Designing a minibinder against a ribosomal protein/NADH dehydrogenase domain-containing protein

The target is a ribosomal protein/NADH dehydrogenase domain-containing protein from Saccharomycetales.

Target sequence: MIKDLAQALPRHNKLLRQITRLNIIAGTPETAFKFGPELKKLEVVIYSKNILAHGAGLKKFWKLNLPTLKFHNDDVDFVVTRVRPTKREDFDKIPLEVRLHQENGKMQKVDCTNKDNESILREVVEMMNAKLVAEKDIPTLYRYEHQKPVAEAEAEAL

Starting binder: HMTALQKLEKKFLRVMDAGDHKPVRALRREFKRMVKKDPGLLFELEVNDEDGEEGTLVLNPEEMDALFRYALALPQ

Computed backbone of the complex, before any changes:
Amino acid sequence: MIKDLAQALPRHNKLLRQITRLNIIAGTPETAFKFGPELKKLEVVIYSKNILAHGAGLKKFWKLNLPTLKFHNDDVDFVVTRVRPTKREDFDKIPLEVRLHQENGKMQKVDCTNKDNESILREVVEMMNAKLVAEKDIPTLYRYEHQKPVAEAEAEAL
Amino acid sequence: HMTALQKLEKKFLRVMDAGDHKPVRALRREFKRMVKKDPGLLFELEVNDEDGEEGTLVLNPEEMDALFRYALALPQ
């Protein structure tokens, strides 16, 4: 009773879980884009810690879309700038935006207020004329030599 | 005697298991030097599956670099 064999559960291999995450982060033809050499930094400007619906899409863009973009653009600097208003009435004045800093010093902005993450991604891609990553360049790693993809194996287990 | 390749493979596994990705950039540079000398190089990473059984991932340079890019894409 005092010793419980349930505490001796098999240790999951961290690399295999990381491969599962890699396959998700590598993205899809709808989310994987490559920027041209003119883009040096992509900055997300978002409020700190307060929850308002008009910023929910930008928060999703930060959490769900940025890893995929960084994966395909490892030479671009991705930064999140958190802003804390001192007064509640100033909350609507906080910029909720993506800033696109270019090699030549030019900076372009995408207003992200009340936009979902898919719309934000589309506007960023259009503004920077980003190119679709060809499907052959979106990696899918397998757990073992000659094994099917991890996502497919998990679907079969269901 | 461990080869330079085997040392890189073991160091990579330690870095990924530890979750401290600070050494990743330097390790990626070493990896790129190896691939430049031998573009057909294969990387063998020994892993355990969820059932505790031993397995080996065999990765070409592009697949190995995808793991490096993954590690660099994660927040520190």

All structures and binding outcomes described here are computed predictions rather than measurements.

What does M16A do in the binder's first helix?

Prediction: The mutant is far less likely to bind, by the model, so the starting design remains the baseline. Binder Met16 rests against target Gln18 and hydrogen-bonds to it through the backbone. With alanine, no reliable complex is found. Alanine could offer the same backbone bond, which suggests that the long side chain matters.

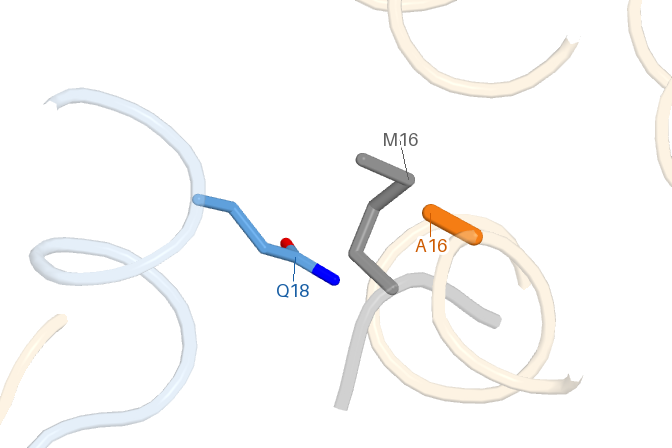
M16A beside target Gln18, with the old side chain gray, the new one orange and the target blue. These views use one predicted model apiece and draw its polar contacts as dashes; some don't hold up in repeat predictions, and the text doesn't count them.

How does A66G fare in the third helix?

Prediction: Predicted affinity falls sharply. Binder Ala66 sits against target Pro139, whereas the glycine mutant cannot be placed with confidence. Removing the methyl group may both cost a nonpolar contact and loosen the helix.

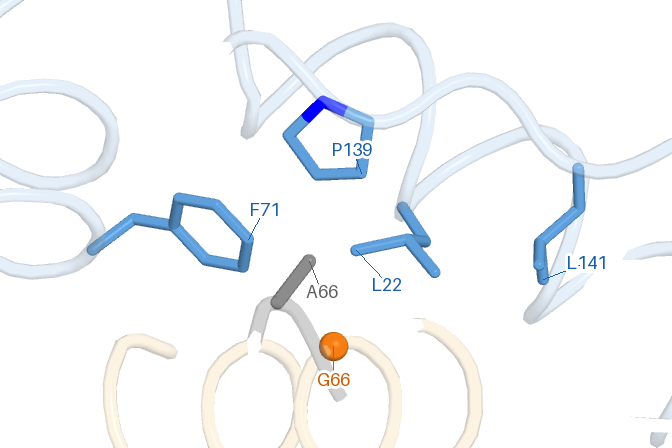
A66G with target Leu22, Phe71, Pro139 and Leu141.

What about L59I+R69W+Y70F?

Prediction: This mutant is far inferior by the score. In the baseline's third helix, Arg69 lies against target Phe71, and Tyr70 covers target Gln18, Arg21, Leu22 and Ile25. Binder Leu59, in the second strand, has no lasting contact. The mutant has no dependable binding position, and the lost hydroxyl, bulky tryptophan and altered strand cannot be judged separately.

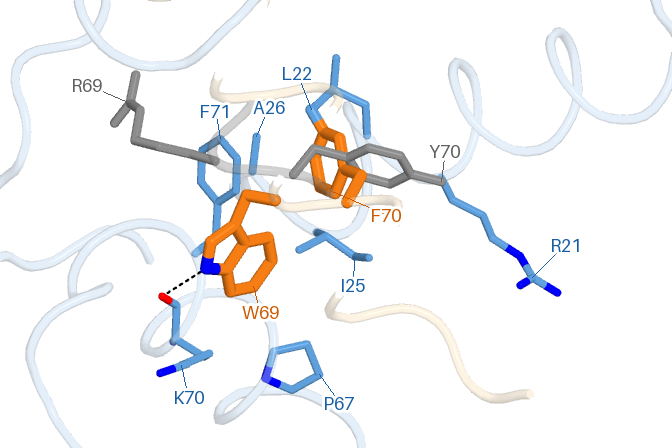
Y70F and R69W with target Arg21, Leu22, Ile25 and Phe71.

What follows from M16Q+V58N+Y70V?

Prediction: Predicted affinity is lower. The binder shifts, and its Gln16 only grazes target Arg21, where methionine engages Gln18. Binder Val70 meets target Arg21, Leu22 and Phe71 but misses Gln18 and Ile25. In the second strand, binder Asn58 gains only faint contact around target Tyr144. Poorer coverage of target Gln18 may contribute to the decline.

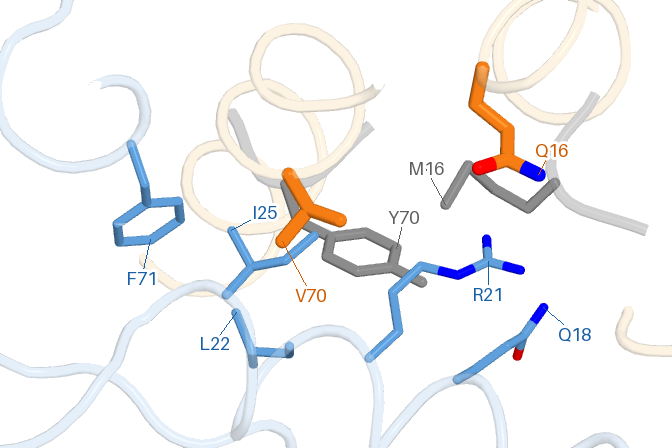
Y70V and M16Q with target Gln18, Arg21, Leu22, Ile25 and Phe71.

What does N48F do in the first strand?

Prediction: Predicted affinity rises, and this mutant becomes the baseline. Binder Asn48 only brushes target Asn13 and Leu16, while phenylalanine lies along the target loop at Arg11, His12 and Asn13. Binder Glu54 also gains a salt bridge to target Arg11. The ring plausibly gives this loop a broader surface to rest on.

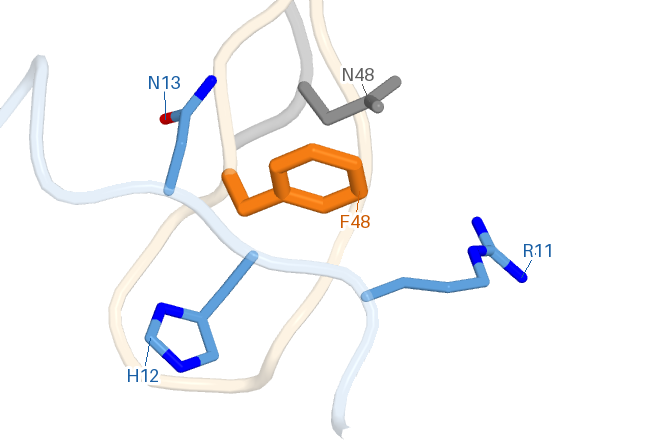
N48F with target Arg11, His12 and Asn13.

How does F12Y+F48W+E53V compare?

Prediction: The combination is expected to reduce affinity. Binder Trp48 keeps only a slight touch on target Asn13, perhaps because the larger ring fits poorly. In the first helix, binder position 12 trades a marginal contact with target Leu15 for one with Gln18, and position 53, in the second strand, remains unengaged. The binder moves, losing its hydrogen bonds from Met16 to target Gln18 and from Asp17 to the backbone of target Lys14, along with its Glu54 salt bridge.

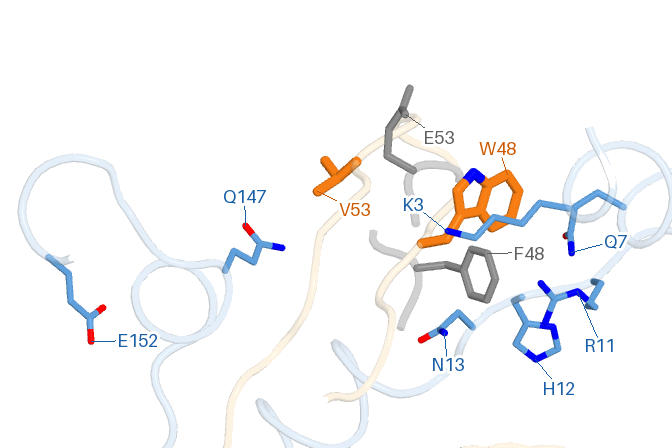
F48W and E53V with target residues including Arg11, His12, Asn13 and Gln147.

What happens with E54K+Y70L+P75A?

Prediction: By the model, binding is much less likely. No trustworthy complex emerges. Binder Lys54 puts a positive charge where glutamate pairs with target Arg11, and Leu70 lacks the ring that spans the target patch around Leu22 and Phe71. Either could be responsible, as could the loss of binder Pro75, although that loop residue has no steady contact.

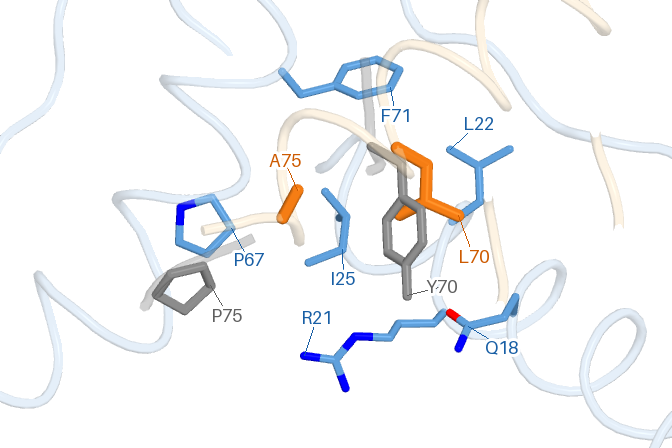
Y70L and P75A with target residues including Gln18, Leu22, Pro67 and Phe71.

What comes of F48I+E53W+T56S?

Prediction: Predicted affinity is about unchanged, and the baseline stays. Binder Ile48 contacts target His12 and pairs backbones with Asn13, while binder Trp53 reaches the target stretch from His146 to Pro149. Binder Tyr70 gains a hydrogen bond to target Gln18. Against this, the binder loses its Glu54 salt bridge and the light touch of Thr56 on target Gln147, so gains and losses may cancel.

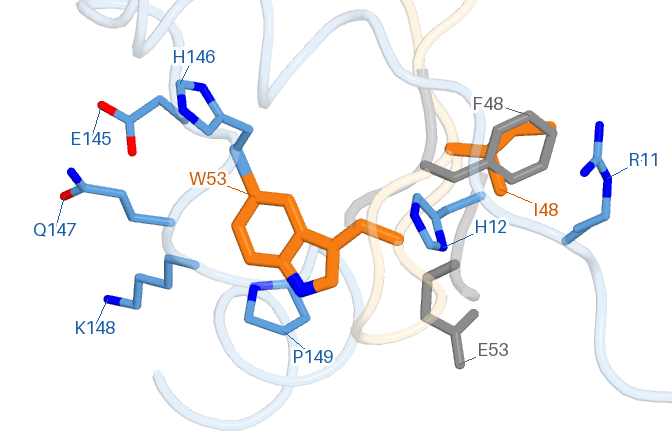
F48I and E53W with target Arg11, His12 and Glu145 through Pro149.

How does M16F+F48N+A66Y fare?

Prediction: Predicted affinity is far lower. The mutant finds no convincing position on the target. Since F48N merely restores the starting residue, suspicion falls on the new aromatic rings, which may crowd the places where binder Met16 meets target Gln18 and binder Ala66 meets target Pro139.

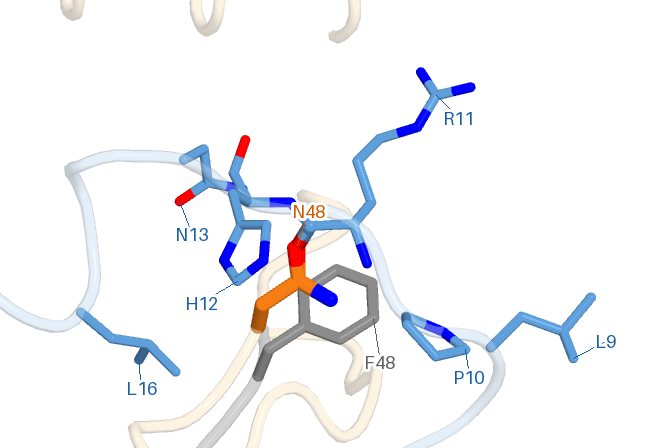
F48N with target Leu9 through Asn13 and Leu16.

What about E54R+Y70H+L72S?

Prediction: These replacements are expected to reduce affinity greatly. The modelled complex is too uncertain to show new contacts. Binder Arg54 could repel target Arg11, and His70 offers less nonpolar surface than tyrosine to target Leu22 and Ile25. Binder Leu72 only skims target Lys70, but serine there might weaken the third helix.

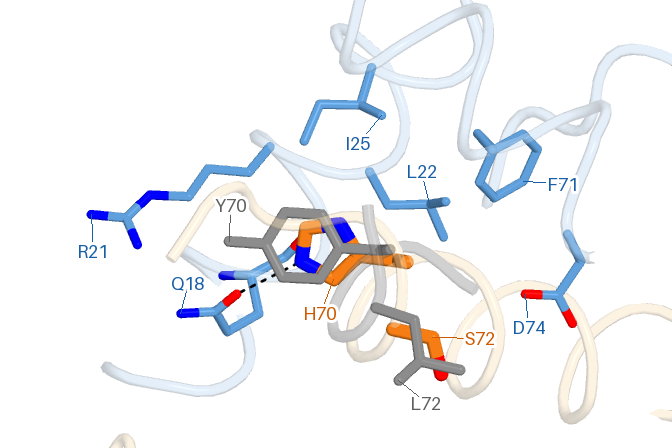
Y70H and L72S with target residues including Leu22, Ile25, Phe71 and Asp74.

What does P23G do in the second helix?

Prediction: The mutant is inferior by the score. Neither residue makes steady contact with the target, yet the binder shifts. Its Tyr70 gains a hydrogen bond to target Gln18, while its Met16, Asp17 and Glu46 lose bonds to target Gln18, Lys14 and Asn13, respectively. The effect appears indirect, possibly through greater flexibility.

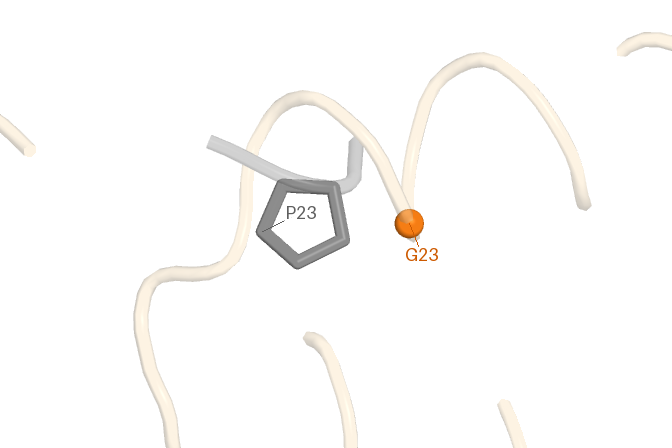
P23G, with no target residue near enough to draw.

What results from L57K+L67E+P75Y?

Prediction: Predicted affinity falls steeply. Binder Leu67, in the third helix, nestles among target Leu15, Leu22 and Leu141, and burying glutamate there would probably be costly. That may be why no credible complex forms, though the other replacements are not cleared. In the baseline, Leu57 lightly touches target Ile19 and Tyr142, and Pro75 has no regular partner.

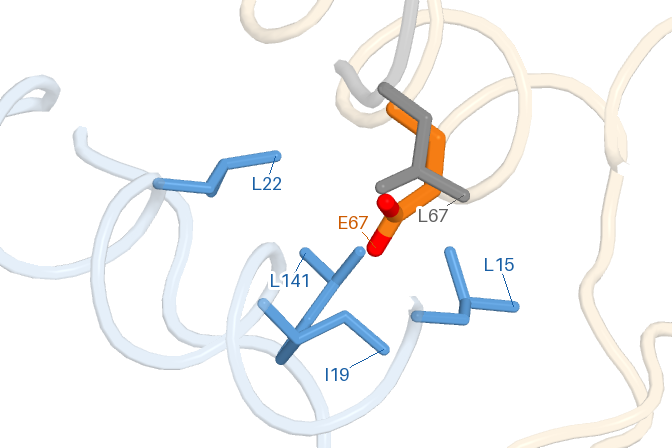
L67E, laid onto the baseline's pose, with target Leu15, Ile19, Leu22 and Leu141.

How does G52Q fare in the second strand?

Prediction: It is far less likely to bind, by the model. Binder Gly52 grazes target Arg11, while glutamine makes no lasting contact. The binder repositions and loses hydrogen bonds from its Asp17 to target Lys14 and from its Glu46 to target Asn13. Glycine may permit a backbone shape that glutamine adopts poorly.

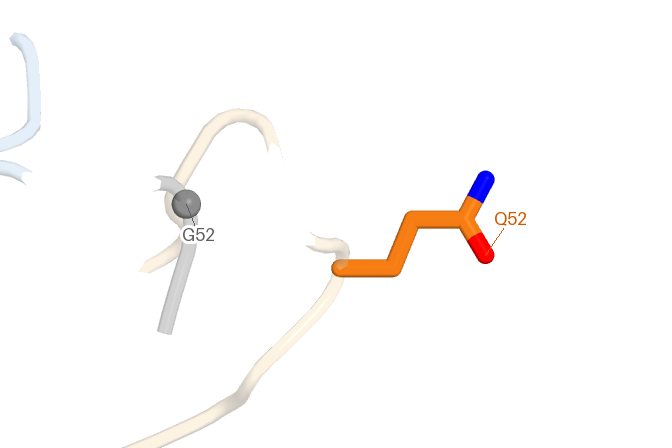
G52Q, with the old binder laid onto the new pose and no target residue near enough to draw.

What happens with L8F+L42E+F48N?

Prediction: Predicted affinity is far higher, and this mutant becomes the baseline. In place of the ring's contacts, binder Asn48 lies against target Arg11, hydrogen-bonds to its backbone and pairs backbones with target Asn13. Binder Asp17 and Ala73 gain packing against target Lys14 and Pro67, respectively, though binder Met16 loses its packing against target Gln18.

The starting binder also has Asn48, so the advance over it comes from L8F in the first helix, L42E in a loop, or both. Neither position steadily touches the target, and the contacts do not explain how they help.

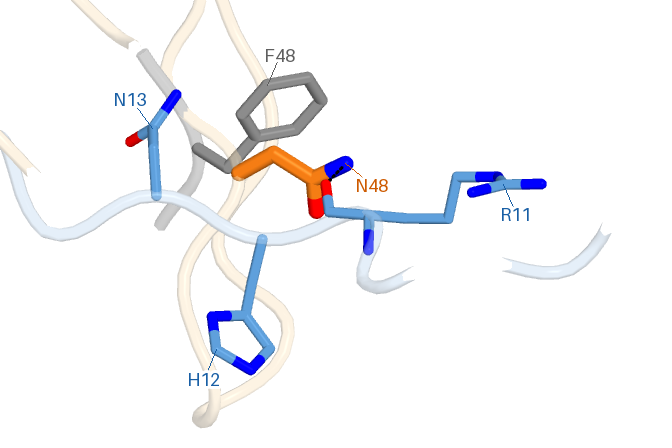
F48N with target Arg11, His12 and Asn13.

What does R28D do in the second helix?

Prediction: This replacement is expected to reduce affinity severely. Binder Arg28 forms a salt bridge with target Asp74, and aspartate loses that contact and may repel it. Binder Ala73 also leaves target Pro67. A new salt bridge from binder Glu63 to target Arg143 apparently cannot compensate.

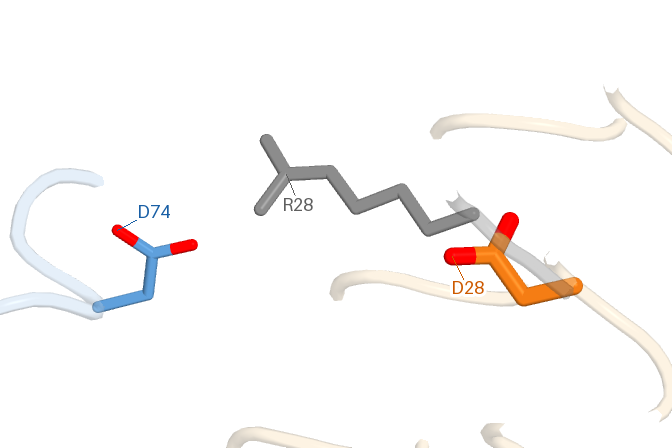
R28D with target Asp74.

How does D17K+E53S+A73K compare?

Prediction: By the score, it is far inferior. No reliable arrangement is found, and each replaced residue has a role in the baseline. Binder Asp17 contacts target Asn13 and hydrogen-bonds with Lys14. Binder Glu53 touches target Leu16 and hydrogen-bonds to Tyr144. Binder Ala73 tucks against target Pro67, Lys70 and Phe71. The new lysines may be repelled by the target's own.

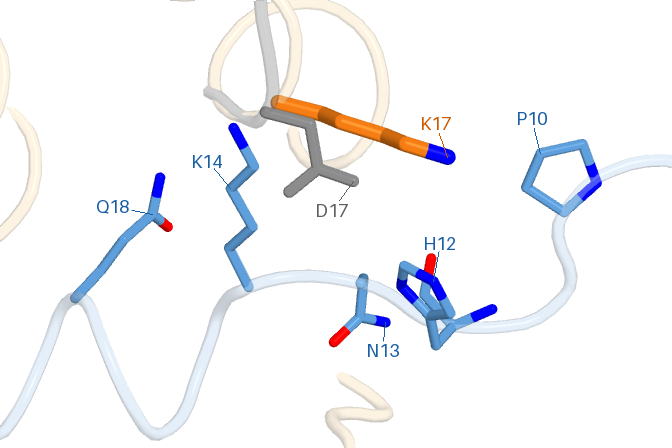
D17K, laid onto the baseline's pose, with target residues including Asn13, Lys14 and Gln18.

What comes of D17T+N48T+A73W?

Prediction: Predicted affinity falls. Binder Thr17 keeps only part of aspartate's bonding to target Lys14, and binder Thr48 still bonds to target Asn13 but leaves Arg11. Binder Trp73 adds contact with target Ile25 and a hydrogen bond to the backbone of Pro67. The shifted binder gains contacts through Leu57, Leu67 and Arg69, but loses its Arg28 salt bridge and the packing of its Tyr70 against target Phe71. The losses seem to outweigh the additions.

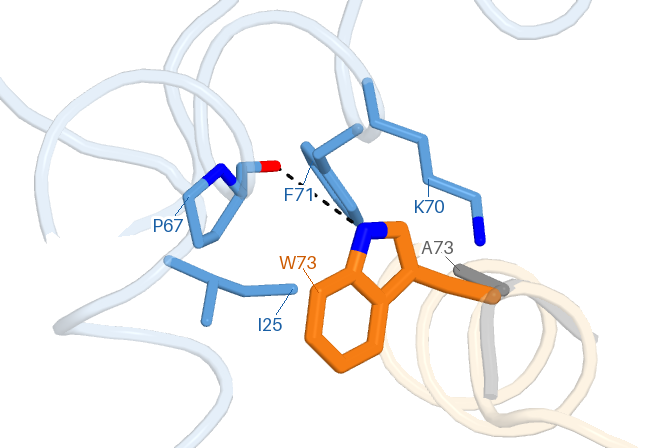
A73W, with the old binder laid onto the new pose, beside target Ile25, Pro67, Lys70 and Phe71.

Which design comes out best?

It is the starting binder with L8F+L42E, whose predicted affinity is far higher than the original's.

Final binder: HMTALQKFEKKFLRVMDAGDHKPVRALRREFKRMVKKDPGLEFELEVNDEDGEEGTLVLNPEEMDALFRYALALPQ

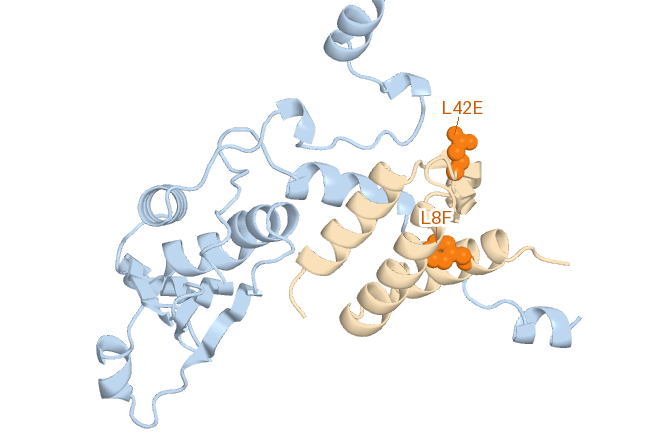
The final complex, with the target pale blue, the binder pale orange and side chains that differ from the start as orange spheres.

What does this target want from a binder?

The predictions favor a largely nonpolar face on the binder's third helix: Leu67 against target Leu22 and Leu141, aromatic Tyr70 across Gln18, Arg21, Leu22, Ile25 and Phe71 of the target, and small alanines at 66 and 73. Binder Leu13, Leu45 and Val47 cover target Leu15 and Leu16.

They also favor a positive side chain at binder position 28, opposite target Asp74, and hydrogen bonds from binder Asp17, Glu46 and Asn48 to the target loop from Arg11 to Lys14. Position 48 seems to depend on context, since phenylalanine outperforms asparagine in the starting design. Acidic binder Glu50 and Glu53 pair with target Arg17 and Tyr144, and binder Phe8 and Glu42 are best kept together.

Single replacements argue against trimming binder Met16 to alanine, reversing the charge at 28, introducing glycine at 23 or 66, or exchanging Gly52 for glutamine. With less certainty, because they come from combined mutants, the predictions also disfavor replacing binder Tyr70, charging position 67, and placing positive side chains at 17, 54 or 73.